Researcher: The target is the DUF5348 domain-containing protein from Bacillales. Both sequences come first.

Target sequence: MKSLWKDMKYNEDLDCWVVFWGDNTGYKVRCGDWFELHLGDGRKLSCRIELGREWYIIVGRNDTKFYLKPNETYQVDI

Starting binder: MNISKKEFESELKKYGVSEKEFLKFVMSNLSKNFQRQLKEQPGQTKKVLLEIVATFSRSELERYIRRFKRLKKLLA

Here is the predicted structure of the unmutated complex.
Amino acid sequence: MKSLWKDMKYNEDLDCWVVFWGDNTGYKVRCGDWFELHLGDGRKLSCRIELGREWYIIVGRNDTKFYLKPNETYQVDI
Amino acid sequence: MNISKKEFESELKKYGVSEKEFLKFVMSNLSKNFQRQLKEQPGQTKKVLLEIVATFSRSELERYIRRFKRLKKLLA
């Protein structure tokens, strides 16, 4: 059960990230939401998404920022 | 069961492993897409890799260190 990853894609028209669950059903990710980010090698990282001037995630115990690229698809579990 | 910074440093010293080289090895095990994205944010690369390592258990860290040492030996 460790591979229930869903695609998270940026929607430019809505200026939000959308997670797709099965049958093209999309969940709009809200600022402050937590999810697991799939990094490969079975490794995942808990993160919280935030919006400043650009979308970024906060990861780890030191609140490290990592900026999301709108043209990328991320694999997540939410 | 996450390792502390001190435990991480101690394990690397115990096995005679460079932190810089080990973190590069950790990065090389991530998806190619995520590796590229880390490289595009060079000011954050080490910080994110350390956060990833902070999710390791002691036994996971030891397994990664042994894998890294084995790989270095094969490529030398």

The structures and the effects of every substitution are computed from models of the interface, not measured by experiment. The starting binder is the first parent. What does Glu51→Asn do, in helix 4 of the binder?

Modeller: In the parent, Glu51 lies against the target's Val59 and Gly60. Its side chain also hydrogen-bonds to the backbone of Arg61 and Asn62, and to the side chains of Asn62 and Thr64. The variant is expected to be a weaker binder, so the parent stays. Asn51 keeps only Gly60 and the hydrogen bond to Thr64, and the binder's Gln44 loses its bond to the backbone of Lys65. Asparagine is shorter and uncharged, which probably leaves it unable to hold the whole loop.

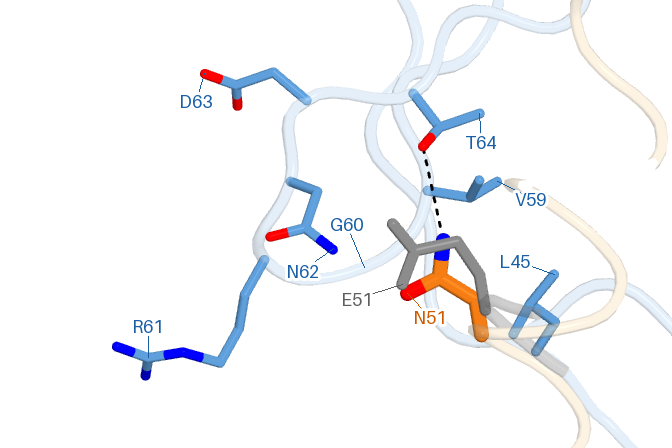
Glu51→Asn near target residues Gly60, Arg61, Asn62 and Thr64, with the old side chain in gray, the new one in orange and the target in blue. Throughout, dashed lines are the polar contacts of just the one model drawn; only those that persist from model to model count as bonds in the text.

Researcher: And Asn33→Val, in helix 3?

Modeller: Asn33 makes only slight contact with the target's Glu72 and Thr73. The variant ranks level with the parent and is not carried forward. Val33 just grazes Glu72. Nearby, the binder's Gln37 shifts from Glu72 towards Phe66 and Lys69, while Leu30 loses its contact with Leu39. A side chain that does little in the parent probably has little to lose.

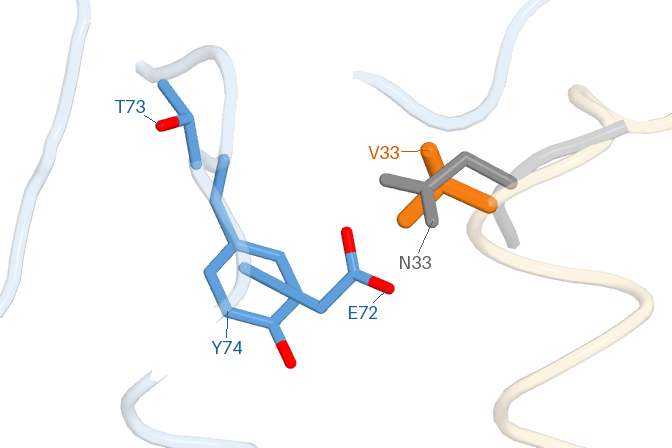
Asn33→Val beside target residues Glu72, Thr73 and Tyr74.

Researcher: What about Ile3→Val, in a loop near the start of the binder?

Modeller: Ile3 has no lasting contact with the target, and neither does Val3. The variant is predicted to bind about as well as the parent, which remains in place. Elsewhere in the model, Leu30 loses Leu39, and the binder's Arg36 comes near the target's Lys69, two positive charges together. The substitution itself is mild, one greasy side chain for a slightly smaller one, which fits the small effect.

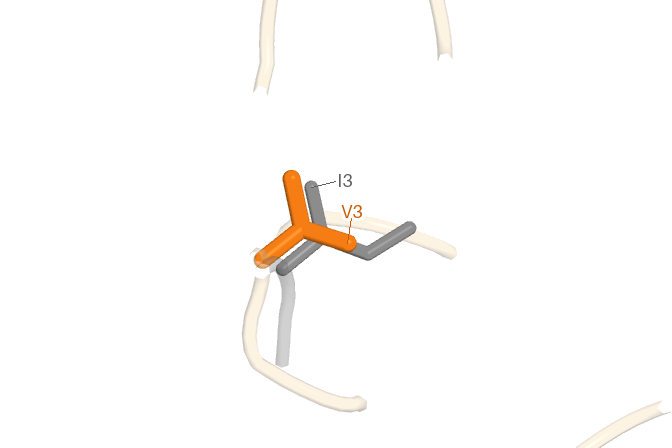
Ile3→Val, with no target residue close enough to be drawn.

Researcher: Back to helix 4. How does Glu51→Asp compare, given that it keeps the negative charge?

Modeller: The starting contacts are those described for Glu51: Val59, Gly60 and the hydrogen bonds along Arg61, Asn62 and Thr64. This variant is predicted to impair binding, and the parent is kept. Asp51 touches Leu45 and Gly60 and still bonds to the side chains of Asn62 and Thr64, but the bonds to the loop backbone are gone, as is Gln44's bond to Lys65. Since the charge is unchanged, the shorter reach is the likelier problem.

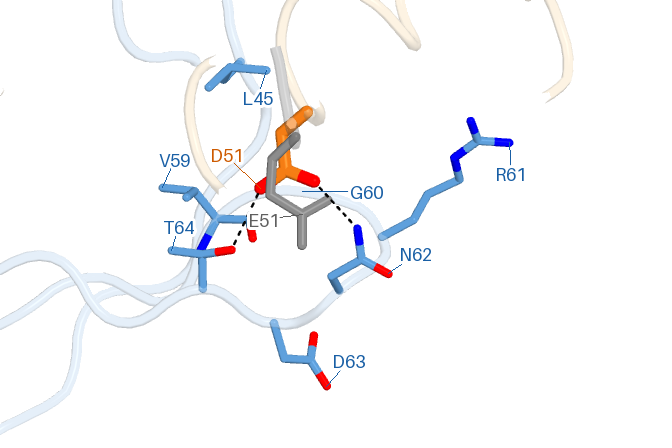
Glu51→Asp near target residues Leu45, Gly60, Asn62 and Thr64.

Researcher: Next is Glu60→Tyr, in helix 5.

Modeller: Glu60 forms a salt bridge with the target's Arg43. The variant ranks lower than the parent and is set aside. The model does not settle on a position for Tyr60, so no new contact can be read with confidence. Tyrosine is bulkier and lacks the negative charge that pairs with arginine; either could matter, and this variant alone cannot separate them.

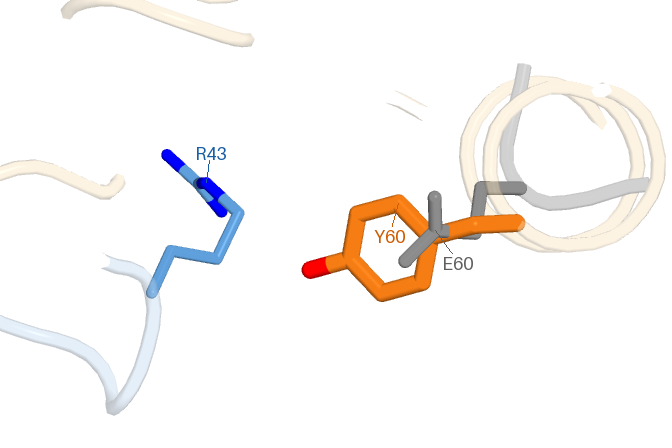
Glu60→Tyr beside target residue Arg43.

Researcher: Does Leu30→Ile change anything, in the loop before helix 3?

Modeller: Leu30 rests on the target's Leu39, a contact between two greasy side chains. The variant is predicted to be neither better nor worse, so leucine stays. Ile30 keeps the Leu39 contact. Around it, Glu51 gains a contact with Asn62, while Asn29 and Tyr64 both lose theirs with Asp41. Isoleucine is as greasy as leucine and about the same size, which probably explains the similar result.

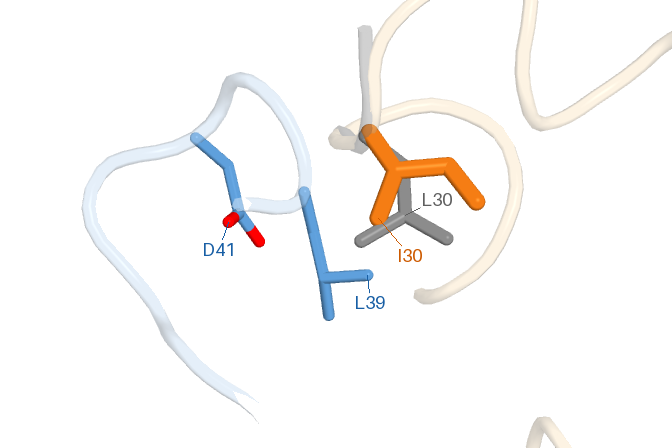
Leu30→Ile near target residues Leu39 and Asp41.

Researcher: Then Gln37→Ser, in helix 3?

Modeller: Gln37 lies along the target's Glu72 and Tyr74 and hydrogen-bonds to Tyr74. The variant is predicted to stabilize the complex by a large margin, and it becomes the new parent. Ser37 keeps the bond to Tyr74 and now touches Phe66. Other binder residues move too: Asn33 bonds to the backbone of Thr73 and Val48 reaches Phe66, although Leu30 loses Leu39. A smaller polar side chain may let the helix settle better here while keeping its hydrogen bond.

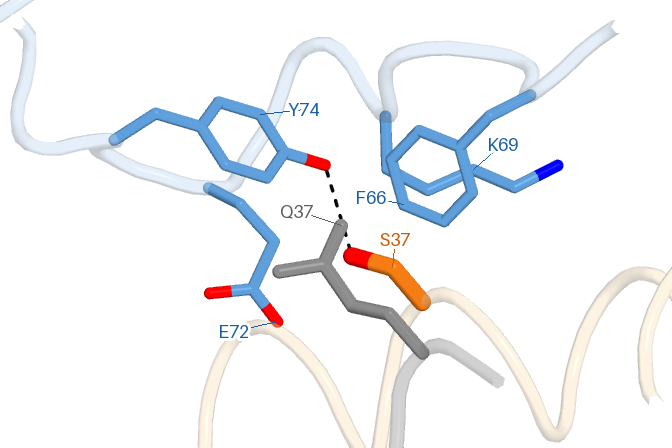
Gln37→Ser near target residues Phe66, Glu72 and Tyr74.

Researcher: With Ser37 in the parent, what does Arg67→Glu do in helix 5?

Modeller: Arg67 pairs with the target's Asp41 in a salt bridge. The variant ranks about the same as the parent, and arginine is retained. Glu67 makes no lasting contact, as expected when a negative side chain faces another negative one. The salt bridge therefore seems to add little to the predicted binding.

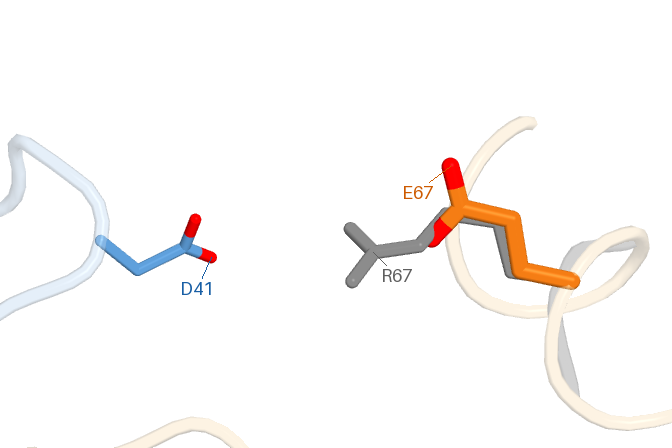
Arg67→Glu beside target residue Asp41.

Researcher: And Glu40→Leu, in helix 3?

Modeller: Glu40 lies against the target's Lys69. The variant is expected to be a weaker binder, so it goes no further. Leu40 still touches Lys69, and the backbone of the binder's Ile3 gains a hydrogen bond to Arg61, which does not make up the difference. Leucine cannot offer a charge to the positive lysine, a likely reason for the drop.

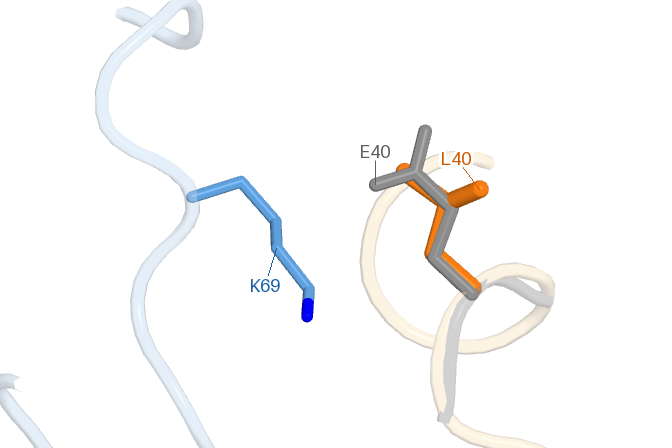
Glu40→Leu beside target residue Lys69.

Researcher: Position 51 again, this time with the charge reversed: Glu51→Arg?

Modeller: In this parent, Glu51 touches Val59, Gly60 and Thr64 and keeps its hydrogen bonds to Arg61, Asn62 and Thr64. The variant is predicted to destabilize the complex severely, and glutamate stays. Arg51 reaches Val59 and Thr64 but has none of the hydrogen bonds. It is long enough, so the positive charge, set close to the target's own Arg61, is the probable fault.

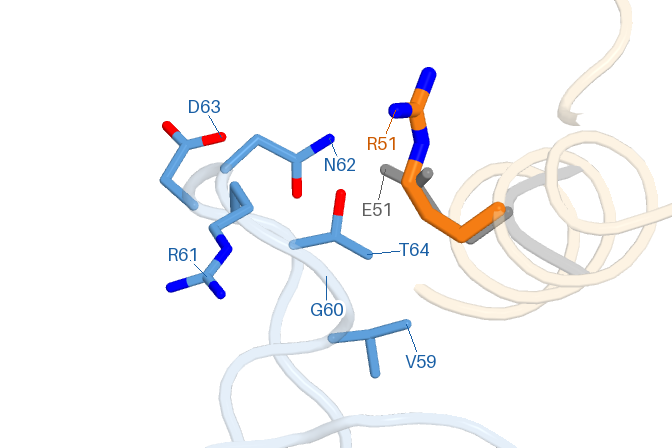
Glu51→Arg near target residues Val59, Arg61, Asn62 and Thr64.

Researcher: How does Gln44→His fare, also in helix 4?

Modeller: Gln44's side chain hydrogen-bonds to the backbone of the target's Lys65, in a strand. The variant ranks far below the parent and is dropped. His44 lies against Tyr67 instead, and the bond to Lys65 is lost. Stacking one ring near another apparently does not repay that loss.

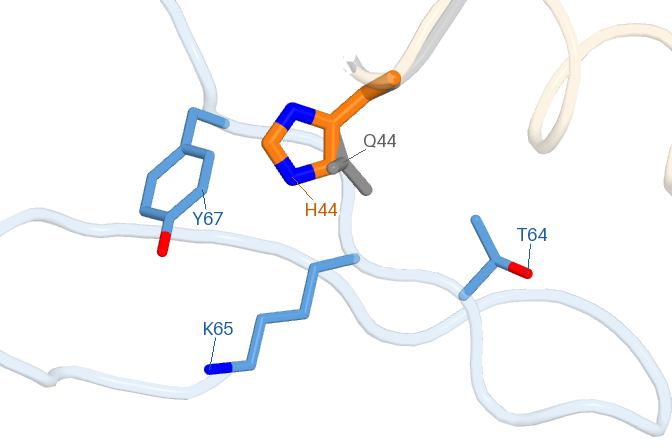
Gln44→His near target residues Lys65 and Tyr67.

Researcher: Position 60 once more: Glu60→Ile?

Modeller: Glu60 again starts in its salt bridge with Arg43. This variant ranks alongside the parent, with no gain to carry forward. Ile60 only grazes Arg43. Because isoleucine also gives up the salt bridge, that loss alone is unlikely to explain the poorer result with tyrosine; tyrosine's bulk is the more plausible cause.

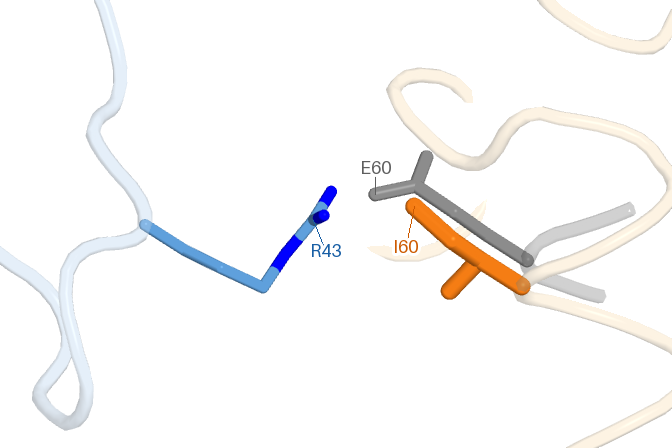
Glu60→Ile beside target residue Arg43.

Researcher: And Leu30→Met, in the loop before helix 3?

Modeller: In the Ser37 parent, Leu30 makes only a glancing contact with Leu39. The variant is predicted to improve binding, and it becomes the parent, now carrying both Ser37 and Met30. Met30 sits firmly against Leu39 and also reaches Arg43, while Phe34 loses its contact with Leu37 of the target. Methionine is long and flexible, which probably helps it cover both residues.

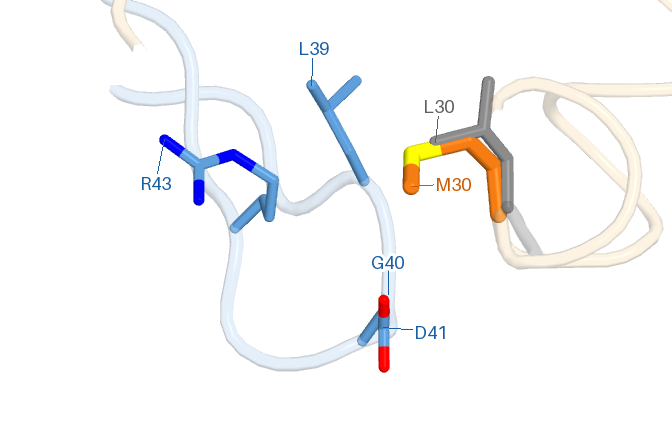
Leu30→Met near target residues Leu39 and Arg43.

Researcher: On that parent, what follows from Arg36→His, in helix 3?

Modeller: Arg36 forms a salt bridge with the target's Glu72. The variant is predicted to impair binding, so arginine is kept. His36 manages a hydrogen bond to Glu72 but not the salt bridge. Histidine is shorter and mostly uncharged at neutral pH, so it is probably a poorer partner for glutamate.

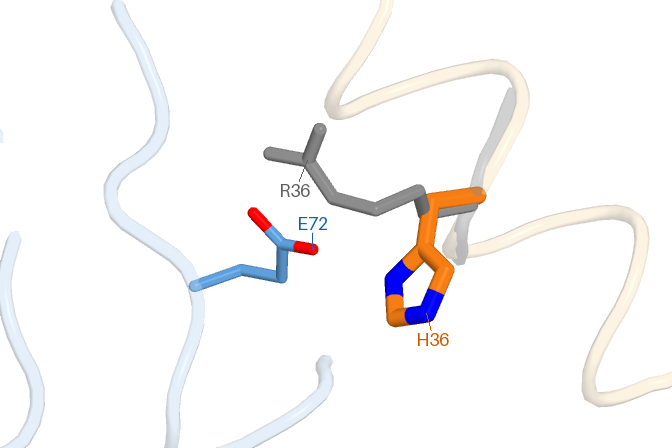
Arg36→His beside target residue Glu72.

Researcher: Gln41→Asn shortens a side chain in the loop after helix 3. Does that matter?

Modeller: Gln41 touches the target's Phe66 and Tyr67, and its side chain hydrogen-bonds to the backbone of Tyr67. The variant is expected to be a much weaker binder and is rejected. Yet Asn41 shows the same contacts. Nearby, Phe34 regains Leu37 and Gln44 loses Tyr67. The shorter side chain may hold its place less well, but the contacts do not account for so large a drop.

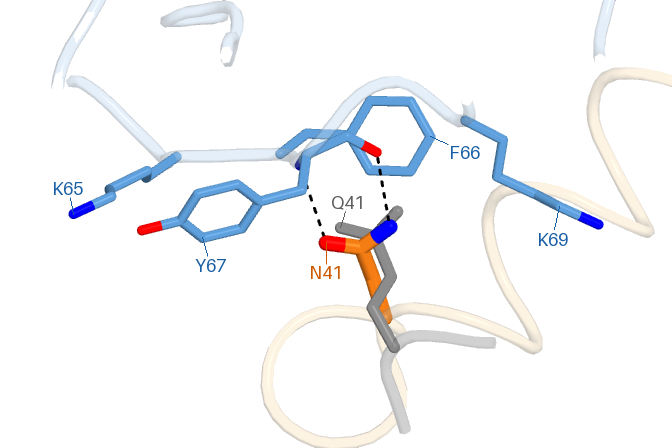
Gln41→Asn near target residues Phe66 and Tyr67.

Researcher: Asn33→Ala, now that Asn33 has more to do?

Modeller: In this parent, Asn33 hydrogen-bonds to the backbone of Thr73 and to Gln75. Even so, the variant ranks level, and asparagine stays. Ala33 only brushes Glu72, Thr73 and Tyr74. Those hydrogen bonds seem to count for little in the prediction, and the contacts do not show why.

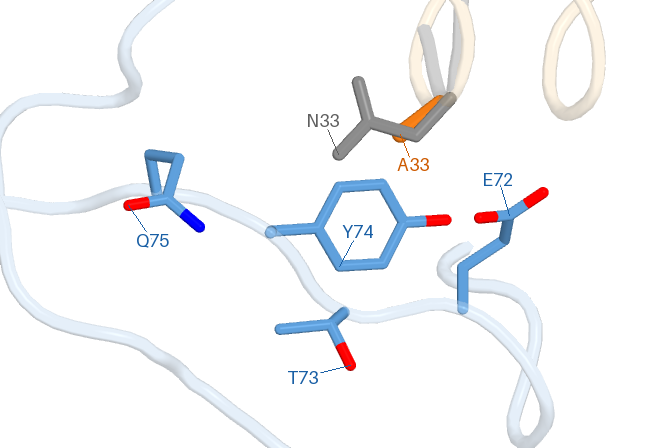
Asn33→Ala near target residues Thr73, Tyr74 and Gln75.

Researcher: And Phe56→Tyr, in the loop between helices 4 and 5?

Modeller: Phe56 lies against the target's Arg43. The variant is predicted to destabilize the complex strongly, and the parent is unchanged. Tyr56 still touches Arg43, but Gln44 loses Tyr67 and Arg67 loses its salt bridge with Asp41. The added hydroxyl may suit this spot badly, though the contacts leave the size of the effect unexplained.

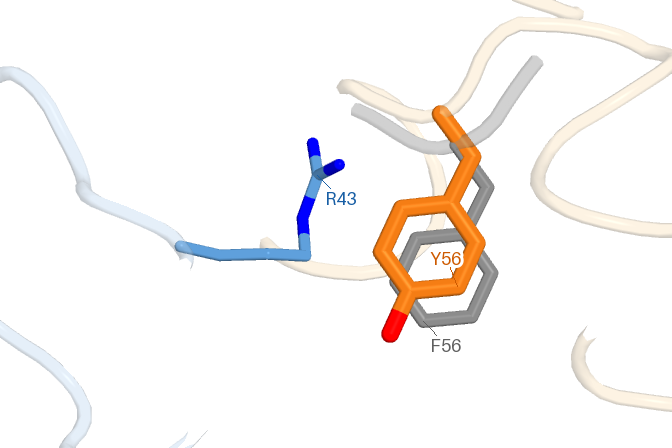
Phe56→Tyr beside target residue Arg43.

Researcher: Which design stands at the end?

Modeller: The best is the starting binder with Gln37→Ser + Leu30→Met, and it ranks far above the start.

Final binder: MNISKKEFESELKKYGVSEKEFLKFVMSNMSKNFQRSLKEQPGQTKKVLLEIVATFSRSELERYIRRFKRLKKLLA

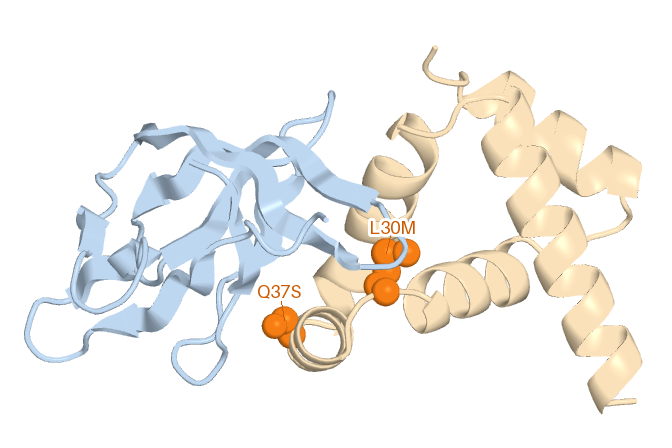
The whole final complex, with the target in pale blue, the binder in pale orange and the side chains that differ from the start, Met30 and Ser37, as orange spheres.

Researcher: What, then, does this target want from a binder?

Modeller: The predictions favor a long, negative side chain at binder position 51, facing the loop from Gly60 to Asn62: shorter Asn and Asp both rank lower, and positive Arg far lower. They favor Gln at 44 and 41, where side chains bond to the backbone of Lys65 and Tyr67; His at 44 and Asn at 41 are both costly.

Near Phe66 and Tyr74, small, polar Ser37 does much better than Gln. Over Leu39 and Arg43, flexible, greasy Met30 is preferred to Leu, while Ile only matched Leu in the earlier parent. Phe is the better choice at 56, where Tyr is heavily penalized.

Charge pairing helps in some places: Arg36 opposite Glu72 outranks His, and Glu40 opposite Lys69 outranks Leu. It matters less at the edge, where Glu60 can become Ile and Arg67 can become Glu with little change, though Tyr at 60 is best avoided. Positions 3 and 33 also tolerate the changes tried. The predictions favor protecting 51, 44, 41 and 56 first, and exploring elsewhere.